The surface this binder covers is a helical face crowded with arginines and lysines, broken by a few acids, next to a greasy patch where phenylalanines and a valine from neighbouring strands sit beside the helices. It belongs to the chi subunit of DNA polymerase III from Methylophilaceae, and the chain shown may be one domain of the protein. The binder is a nanobody, a single antibody domain that reaches its target mainly through three loops, CDR1, CDR2 and CDR3. Everything said here about structure and binding is inferred by computation; none of it has been observed in an experiment.

Target sequence: MTRIEFFFNVSDKLQHALQLSAKALGKRRKLLIYAQSAAEAQRFQHLLWTQDAVSFHANCSSDDALAAETPLVVMWQEGALPHDDILVNLQAEQPLWFSRFTRLIEIVGVDEADKAAARQRYRFYRDRGYEIRSFDANGGALV
Starting nanobody sequence: QVQLQESGGGLVQPGGSLRLSCAASGTIIARNDMGWYRQAPGKERELVASIEIFSDTKYAESVEGRFTISRDNVKNTLYLQMNSLKPEDTAMYYCRDEDRGSWGQGTQVTVSS

A model of the two together, with the target as the first chain:
């Protein structure tokens, strides 16, 4: 059953997703990053390449021929799912296929529109009985 | 079945402080939007303070800076710290689970000399 983690009060979602990706890849986990758009996906891929001068993090788009062999895959539209370990959702709505993954990570920004969308996703998972843990990016309350 | 039970009300002098508690069962306070409301005699029930799922808080203008909403997720309890109390704060205070629409029975706060 998918375990769901919310990181809230995040001032920079892509930097937070980068930090989560680096940690998970260091533990040899596989990630799928579900970006809100192609432009966001490209920005995230750029950050991966420019902010890790001493390490290489293999990544590709979800429609790449190497997607199944690549530990970090970036997707911005629904398509083939190359692995089933960790999903990081950057979309405003919950991905209906999230339950195929062992873990779902949700990131909540600081602006009101993003928080409102995130509360709807939280209620969706809560009302369906999923295990949810929440972490304050500013070091606040834990569940 | 959601049950909310308020406590901590009482009689206090102007300028005094009280801390209200709302113990919950059948719901998890950390997972819901929660609120404190009050109703003075002859008046409509009004929102005093709220705390959302991601811990954002809102206050009525009349209590901002004097009241603080908080929660203890381990004890599954919602709090309202009321400082610098005034006679106009006299009311029955209610805890509400905003997502479930459930109310507590209320606790009386009376501010008088």
């Amino acid at each position: 059953m998918t375990r769901i983690e919310f990181f809230f009060n995040v001032s920079d979602k892509l930097q937070h997703a980068l930090q989560l990706s680096a940690k998970a890849l260091g533990k040899r986990r596989k990630l799928l990053i579900y970006a809100q758009s192609a432009a966001e996906a490209q920005r995230f891929q750029h950050l991966l390449w420019t902010q890790d001068a001493v390490s290489f993090h293999a990544n590709c788009s979800s429609d790449d021929a190497l997607a199944a062999e690549t530990p970090l895959v970036v997707m911005w539209q629904e398509g083939a799912l190359p692995h089933d370990d960790i999903l990081v959702n950057l979309q405003a709505e919950q991905p209906l296929w999230f339950s195929r993954f062992t873990r779902l990570i949700e990131i909540v920004g600081v602006d009101e529109a993003d928080k409102a969308a995130a509360r709807q996703r939280y209620r969706f998972y809560r009302d369906r009985g999923y295990e949810i843990r929440s972490f304050d990016a500013n070091g606040g309350a834990l569940v | 079945q959601v049950q909310l039970q308020e406590s901590g009300g009482g009689l206090v002098q102007p300028g005094g402080s009280l801390r209200l508690s709302c113990a919950a069962s059948g719901t998890i306070i950390a997972r819901n939007d929660m609120g404190w409301y009050r109703q003075a005699p002859g008046k409509e029930r009004e929102l005093v303070a709220s705390i959302e799922i991601f811990s954002d808080t809102k206050y009525a203008e009349s209590v901002e800076g004097r009241f603080t909403i908080s929660r203890d997720n381990v004890k599954n309890t919602l709090y309202l710290q009321m400082n610098s109390l005034k006679p106009e704060d006299t009311a029955m205070y209610y805890c509400r689970d905003e997502d479930r629409g459930s109310w507590g029975q209320g606790t009386q706060v009376t501010v008088s000399s």

Residues are numbered sequentially along each chain. In the starting model, binder Phe54 in CDR2 fills the greasy patch formed by target Phe6, Phe8, Val108, Ala118, Arg119 and Tyr122. Acids surround it: binder Glu52 pairs with target Arg119, Asp56 with Lys115, Asp33 with Arg123, and Asp99 with Arg123 and Arg126. The starting design is the first incumbent. A change that scores above the incumbent is kept and replaces it; any other is dropped.

Trial 1. What happens with R31H? Binder Arg31, in CDR1, lies against target Tyr122 and Arg126, and its backbone hydrogen-bonds to Arg126.

Prediction: a large predicted loss, so the incumbent stays. The model does not settle on a trustworthy placement for His31, so there are no new contacts to read and nothing in them to explain the result.

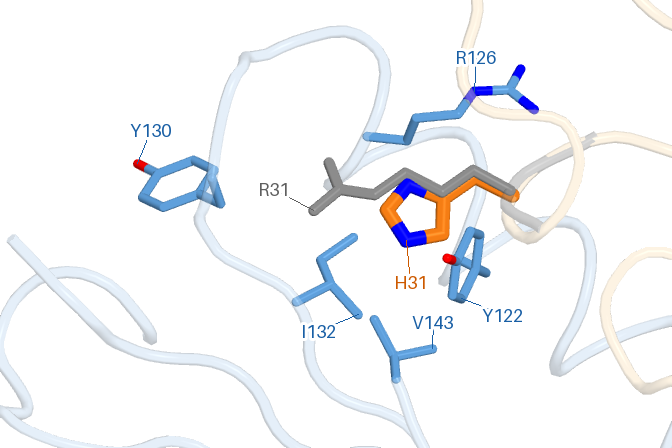
R31H, with the variant laid onto the earlier design's pose: the old side chain is gray, the new one orange, and target residues including Tyr122 and Arg126 are blue. Dashes in these pictures mark polar contacts in a single prediction; the text follows the consensus of the predictions, so the two can differ.

Trial 2. What does R31L/E52K do? Arg31 has the contacts just described. Binder Glu52, in CDR2, rests on target Arg119 and forms a salt bridge with it.

Prediction: the pair scores below the incumbent, which is kept. The complex is not modelled reliably enough to list contacts. Lysine cannot form Glu52's salt bridge with an arginine, which may contribute, but two changes made together cannot be told apart here.

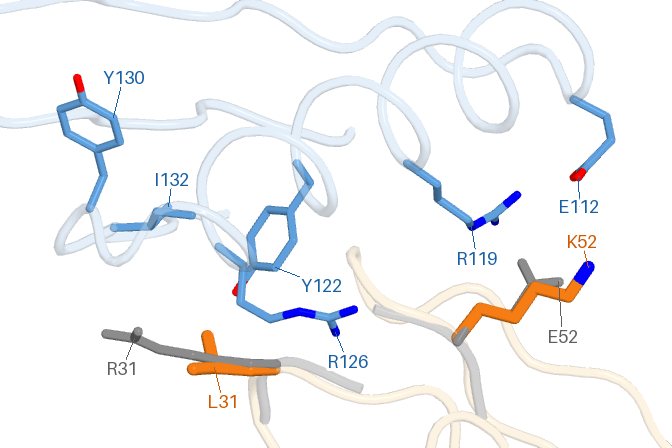
R31L/E52K, shown with target Glu112, Arg119, Tyr122 and Arg126.

Trial 3. Does one extra carbon matter in D56E? Binder Asp56, in CDR2, pairs with target Lys115 and rests against it, while also lying near the like-charged Glu112.

Prediction: a predicted loss, and the incumbent holds. No dependable pose emerges for Glu56. The charge is unchanged, so the likelier cause is size: the longer acid may fit less well between a lysine it wants and a glutamate it doesn't.

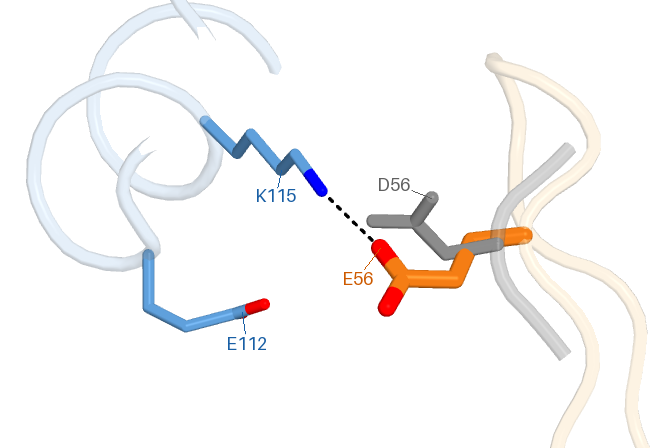
D56E beside target Glu112 and Lys115.

Trial 4. What does R31L do alone? Once more, Arg31 is the residue lying on target Tyr122 and Arg126, with its backbone bonded to Arg126.

Prediction: a large predicted loss; the incumbent is unchanged. Leucine on its own is therefore enough to cost this design, so trial 2 says little about E52K. The new contacts cannot be read with confidence. Leucine gives up arginine's charge and polarity, a plausible handicap at this polar edge.

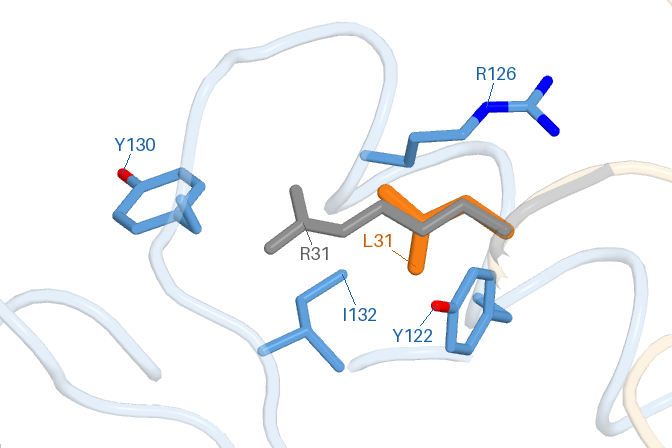
R31L, laid onto the earlier design's pose, with target Tyr122 and Arg126.

Trial 5. Can another greasy side chain stand in for the ring, as in F54M? Phe54 is the residue that fills the patch of target Phe6, Phe8, Val108, Ala118, Arg119 and Tyr122.

Prediction: F54M scores below the incumbent, which remains. The model gives no firm position for Met54. Since methionine is also hydrophobic, the loss may reflect the missing flat aromatic ring.

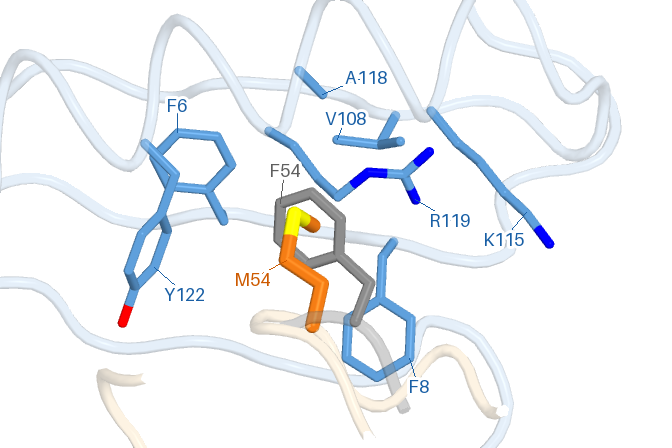
F54M at the patch lined by target Phe6, Phe8, Val108, Ala118 and Tyr122.

Trial 6. What follows from E52Y/D56R? Glu52 pairs with target Arg119, and Asp56 pairs with Lys115 while sitting near Glu112.

Prediction: a predicted loss, with the incumbent retained. The resulting pose is too uncertain to interpret. Together the changes remove two acids facing basic residues, which may well be the cause, though neither can be blamed separately.

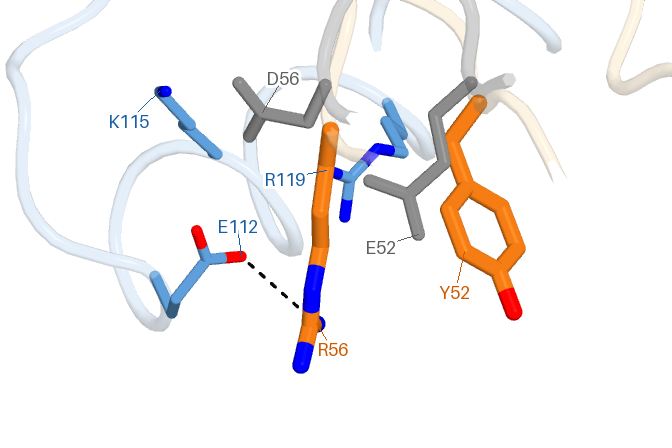
E52Y/D56R, with target Glu112, Lys115 and Arg119.

Trial 7. How does a small, branched side chain fare in R31V? The residue replaced is again Arg31, beside target Tyr122 and Arg126.

Prediction: below the incumbent, so the design does not move. Val31 has no reliable placement. Like leucine, valine brings neither charge nor polarity, and the same inference applies.

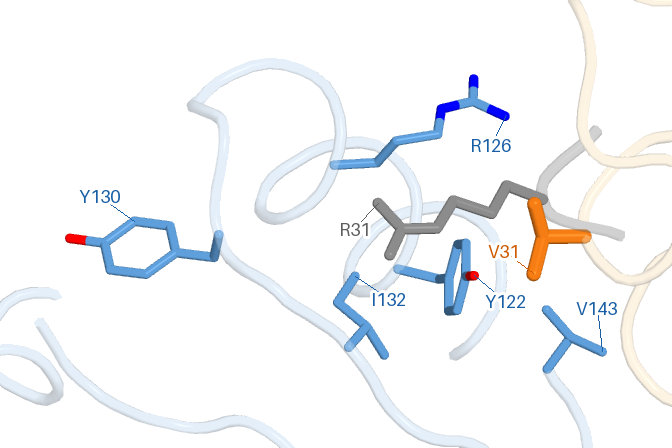
R31V, near target Tyr122, Arg126 and Val143.

Trial 8. And R31P? Here the backbone deserves attention, because the backbone of Arg31 hydrogen-bonds to target Arg126, while its side chain lies on Tyr122 and Arg126.

Prediction: a large predicted loss; the incumbent stands. No contacts can be assigned with confidence. Proline is nonpolar and also stiffens the backbone, so it may disturb that bond as well as the side-chain packing.

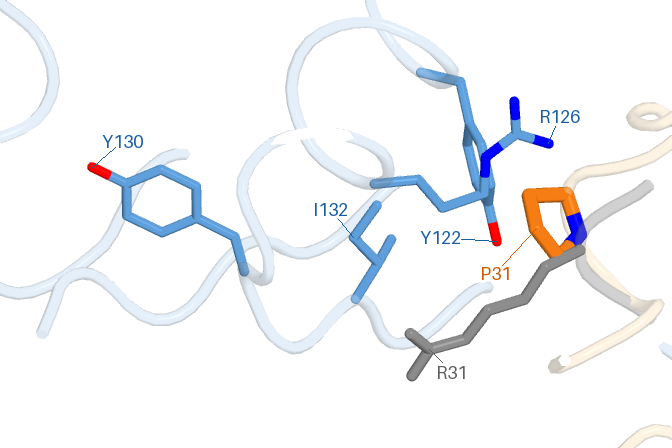
R31P, with target Tyr122 and Arg126.

Trial 9. What if the patch residue carries a charge, as in F54D? Phe54 still covers target Phe6, Phe8, Val108, Ala118, Arg119 and Tyr122.

Prediction: far below the incumbent, which is kept. Asp54 gets no convincing pose. A charged side chain is a poor match for a greasy patch, and the nearby Arg119 apparently does not make up for it.

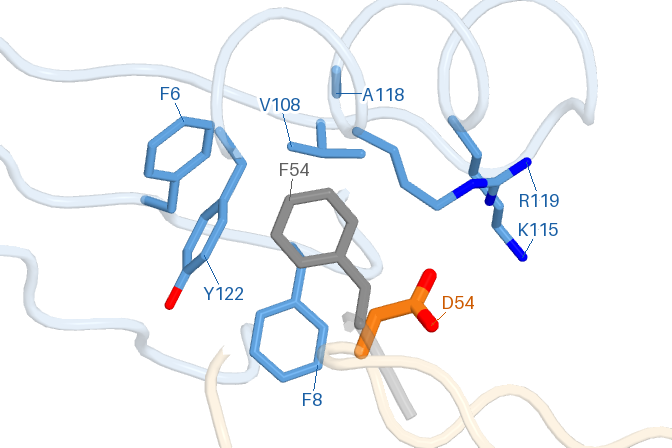
F54D, laid onto the earlier design's pose, facing target Phe6, Phe8, Val108 and Tyr122.

Trial 10. What does A30V/N32S do in CDR1? Binder Ala30 only grazes target Tyr122, while binder Asn32 hydrogen-bonds to Arg126.

Prediction: a predicted loss, and nothing is carried forward. The model leaves both new residues without a clear position. Serine is polar but shorter than asparagine, so the bond to Arg126 may be weakened; valine's share is unknown.

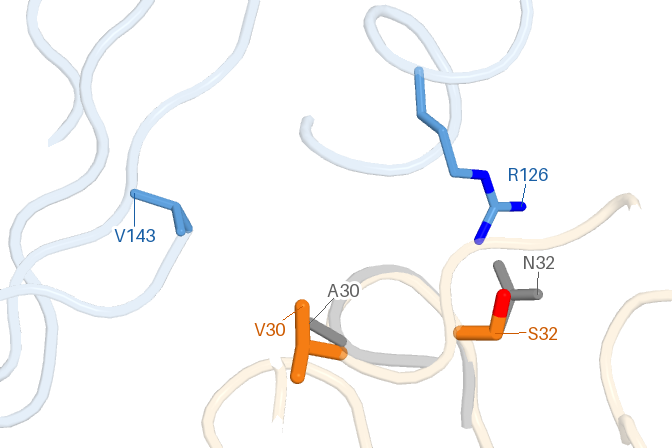
A30V/N32S, with target Arg126 and Val143.

Trial 11. What does a long, charged side chain do at the same edge, in A30R? Ala30 has only that slight touch on target Tyr122.

Prediction: a predicted gain, and the design with Arg30 becomes the incumbent. The new side chain makes only light contact with target Tyr122 and Val143. That is too little to explain the improvement, so the reason stays open.

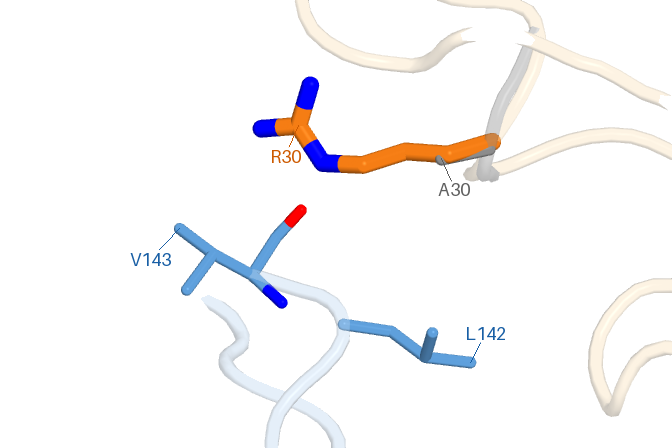
A30R, near target Leu142 and Val143.

Trial 12. What does R31H/S55N do now that Arg30 is in place? Arg31 lies on target Tyr122 and Arg126, with its backbone bonded to Arg126. Binder Ser55, in CDR2, lightly touches Leu142.

Prediction: this scores above the incumbent, and both changes are kept. His31 retains the contacts with Tyr122 and Arg126, including the backbone bond, and adds a hydrogen bond to Tyr122. Asn55 grazes Val143, and binder Asp99 now also rests on Arg123. The added hydrogen bond may help. R31H loses heavily in trial 1, however, so its value seems to depend on its surroundings, and Arg30 and Asn55 are both new since then.

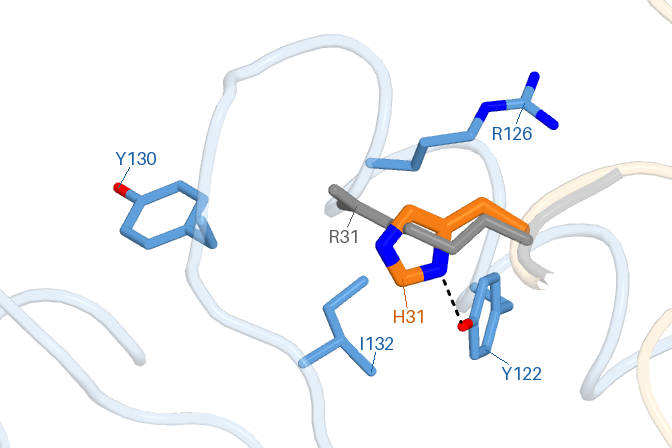
The R31H part of R31H/S55N, with target Tyr122 and Arg126.

Trial 13. What comes of H31S/D99Y? His31 has the contacts just listed. Asp99, in CDR3, forms salt bridges with target Arg123 and Arg126 and lies against both.

Prediction: a large predicted loss; the incumbent is not replaced. Ser31 keeps only the backbone bond to Arg126, and Tyr99 merely leans on Arg126. Binder Ile53 no longer rests on Arg119, and binder Arg100 loses its salt bridge with Asp127, although Asp56 gains one with Arg119. Losing an acid between two arginines is a likely contributor, but the changes are not separated.

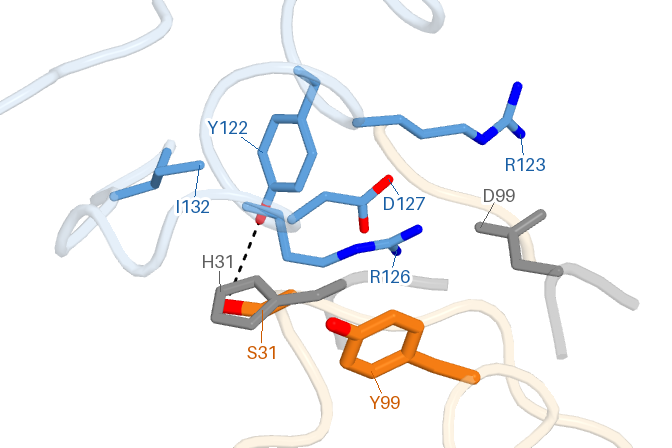
H31S/D99Y, with target Tyr122, Arg123, Arg126 and Asp127.

Trial 14. What if two acids go at once, in D56R/D99N? Asp56 pairs with target Lys115 near Glu112, and Asp99 pairs with Arg123 and Arg126.

Prediction: far below the incumbent, which survives. Arg56 swaps partners, pairing with Glu112 but crowding the like-charged Arg119. Asn99 hardly meets Arg123 and Arg126, and Arg100 again loses Asp127. The backbone of Ile53 does gain a hydrogen bond to Arg119. Asparagine is close to aspartate in size but uncharged, so the missing charge may matter, with Arg56's share unresolved.

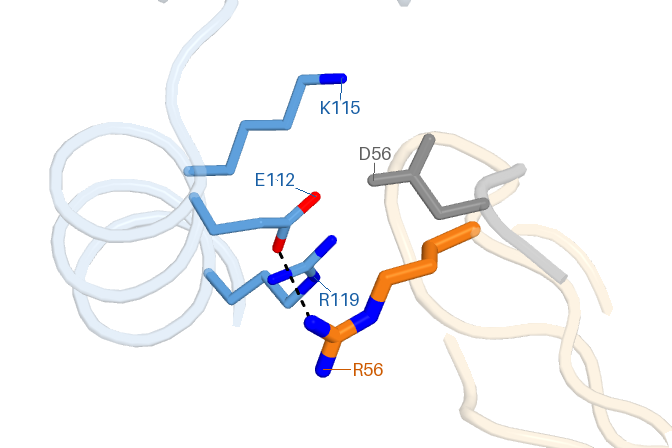
The D56R part of D56R/D99N, with target Glu112, Lys115 and Arg119.

Trial 15. Can an aromatic residue serve in D56Y? Asp56 is the partner of target Lys115, with Glu112 close by.

Prediction: a predicted loss, leaving the incumbent as it is. Tyr56 hydrogen-bonds to target Asn9 and rests on Asn9 and Lys115, while Ile53 loses its packing on Arg119. The new contacts apparently do not repay the lost salt bridge.

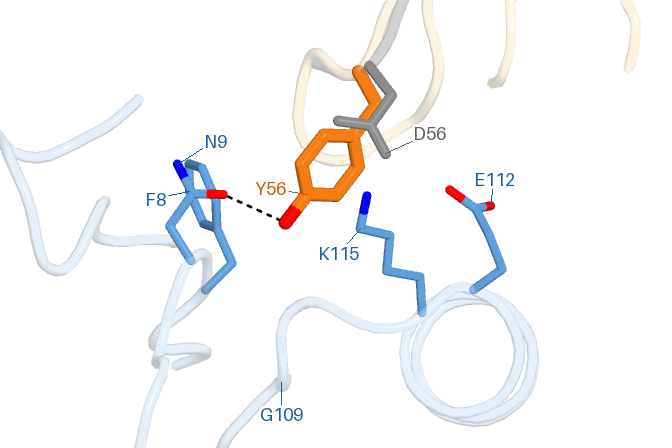
D56Y, with target Asn9, Glu112 and Lys115.

Trial 16. What does E52K do alone in this incumbent? Glu52 forms a salt bridge with target Arg119 and rests on it, but also sits near the like-charged Glu112.

Prediction: a predicted gain, and Lys52 joins the incumbent. Lys52 still lies along Arg119, now with like charges close together. Meanwhile Asp56 gains a salt bridge with Arg119, and the backbone of Ile53 a hydrogen bond to it. Perhaps easing the repulsion from Glu112 and handing Arg119 to Asp56 outweighs the lost pairing.

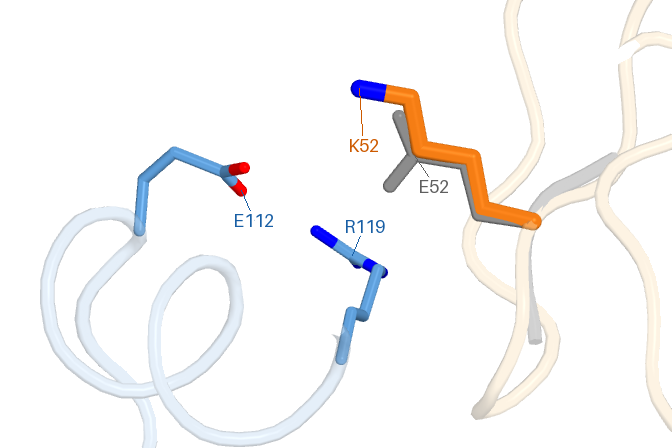
E52K, with target Glu112 and Arg119.

Trial 17. What does F54G/R100W do? Phe54 fills the greasy patch, and Arg100, in CDR3, pairs with target Asp127 while lying near Arg126.

Prediction: a large predicted loss, and the incumbent is kept. The pose cannot be trusted in detail. Glycine leaves the patch without a side chain and tryptophan cannot pair with Asp127; either could contribute.

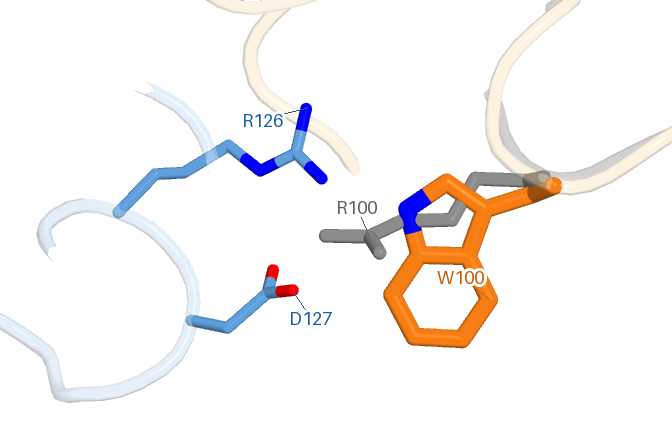
The R100W part of F54G/R100W, laid onto the earlier design's pose, with target Arg126 and Asp127.

The last incumbent is the overall best: the starting design plus A30R, R31H, S55N and E52K, a large predicted gain over the start.

Final nanobody sequence: QVQLQESGGGLVQPGGSLRLSCAASGTIIRHNDMGWYRQAPGKERELVASIKIFNDTKYAESVEGRFTISRDNVKNTLYLQMNSLKPEDTAMYYCRDEDRGSWGQGTQVTVSS

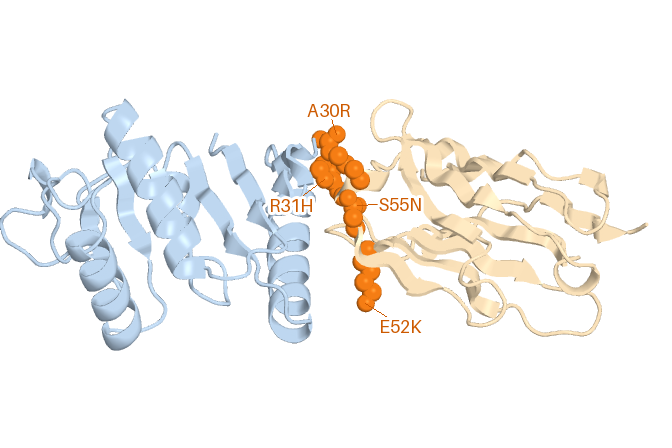
The whole final complex, with the target pale blue, the binder pale orange, and the side chains that differ from the start as orange spheres.

What does this target want from a binder? The predictions favor a large aromatic side chain at position 54, over the greasy patch: methionine and aspartate each lose there alone, and glycine loses as part of a pair. They favor acids facing the basic helices. Aspartate at 56 is preferred to glutamate or tyrosine, each tried alone, and arginine there appears only in losing pairs. Aspartate at 99 looks valuable between Arg123 and Arg126, though its replacements were never tried alone.

More negative charge is not always better. At 52, near Glu112, lysine is favored over glutamate once the later CDR1 and CDR2 changes are present. At 30, arginine is favored for reasons the contacts do not show. At 31, leucine, valine and proline all lose in the starting design, while histidine is favored only alongside Arg30 and Asn55.

Asn32 and Arg100 bond to Arg126 and Asp127, but were changed only in pairs. Asp33 pairs with Arg123, Ile53 rests on Arg119, Tyr122 and Arg123, and the side chain of Asn73 hydrogen-bonds to the backbone of Val143; none of these three was varied, so their importance is only expected. The things to avoid, on these predictions, are charge or emptiness over the greasy patch, and the loss of the acids that meet Lys115, Arg123 and Arg126.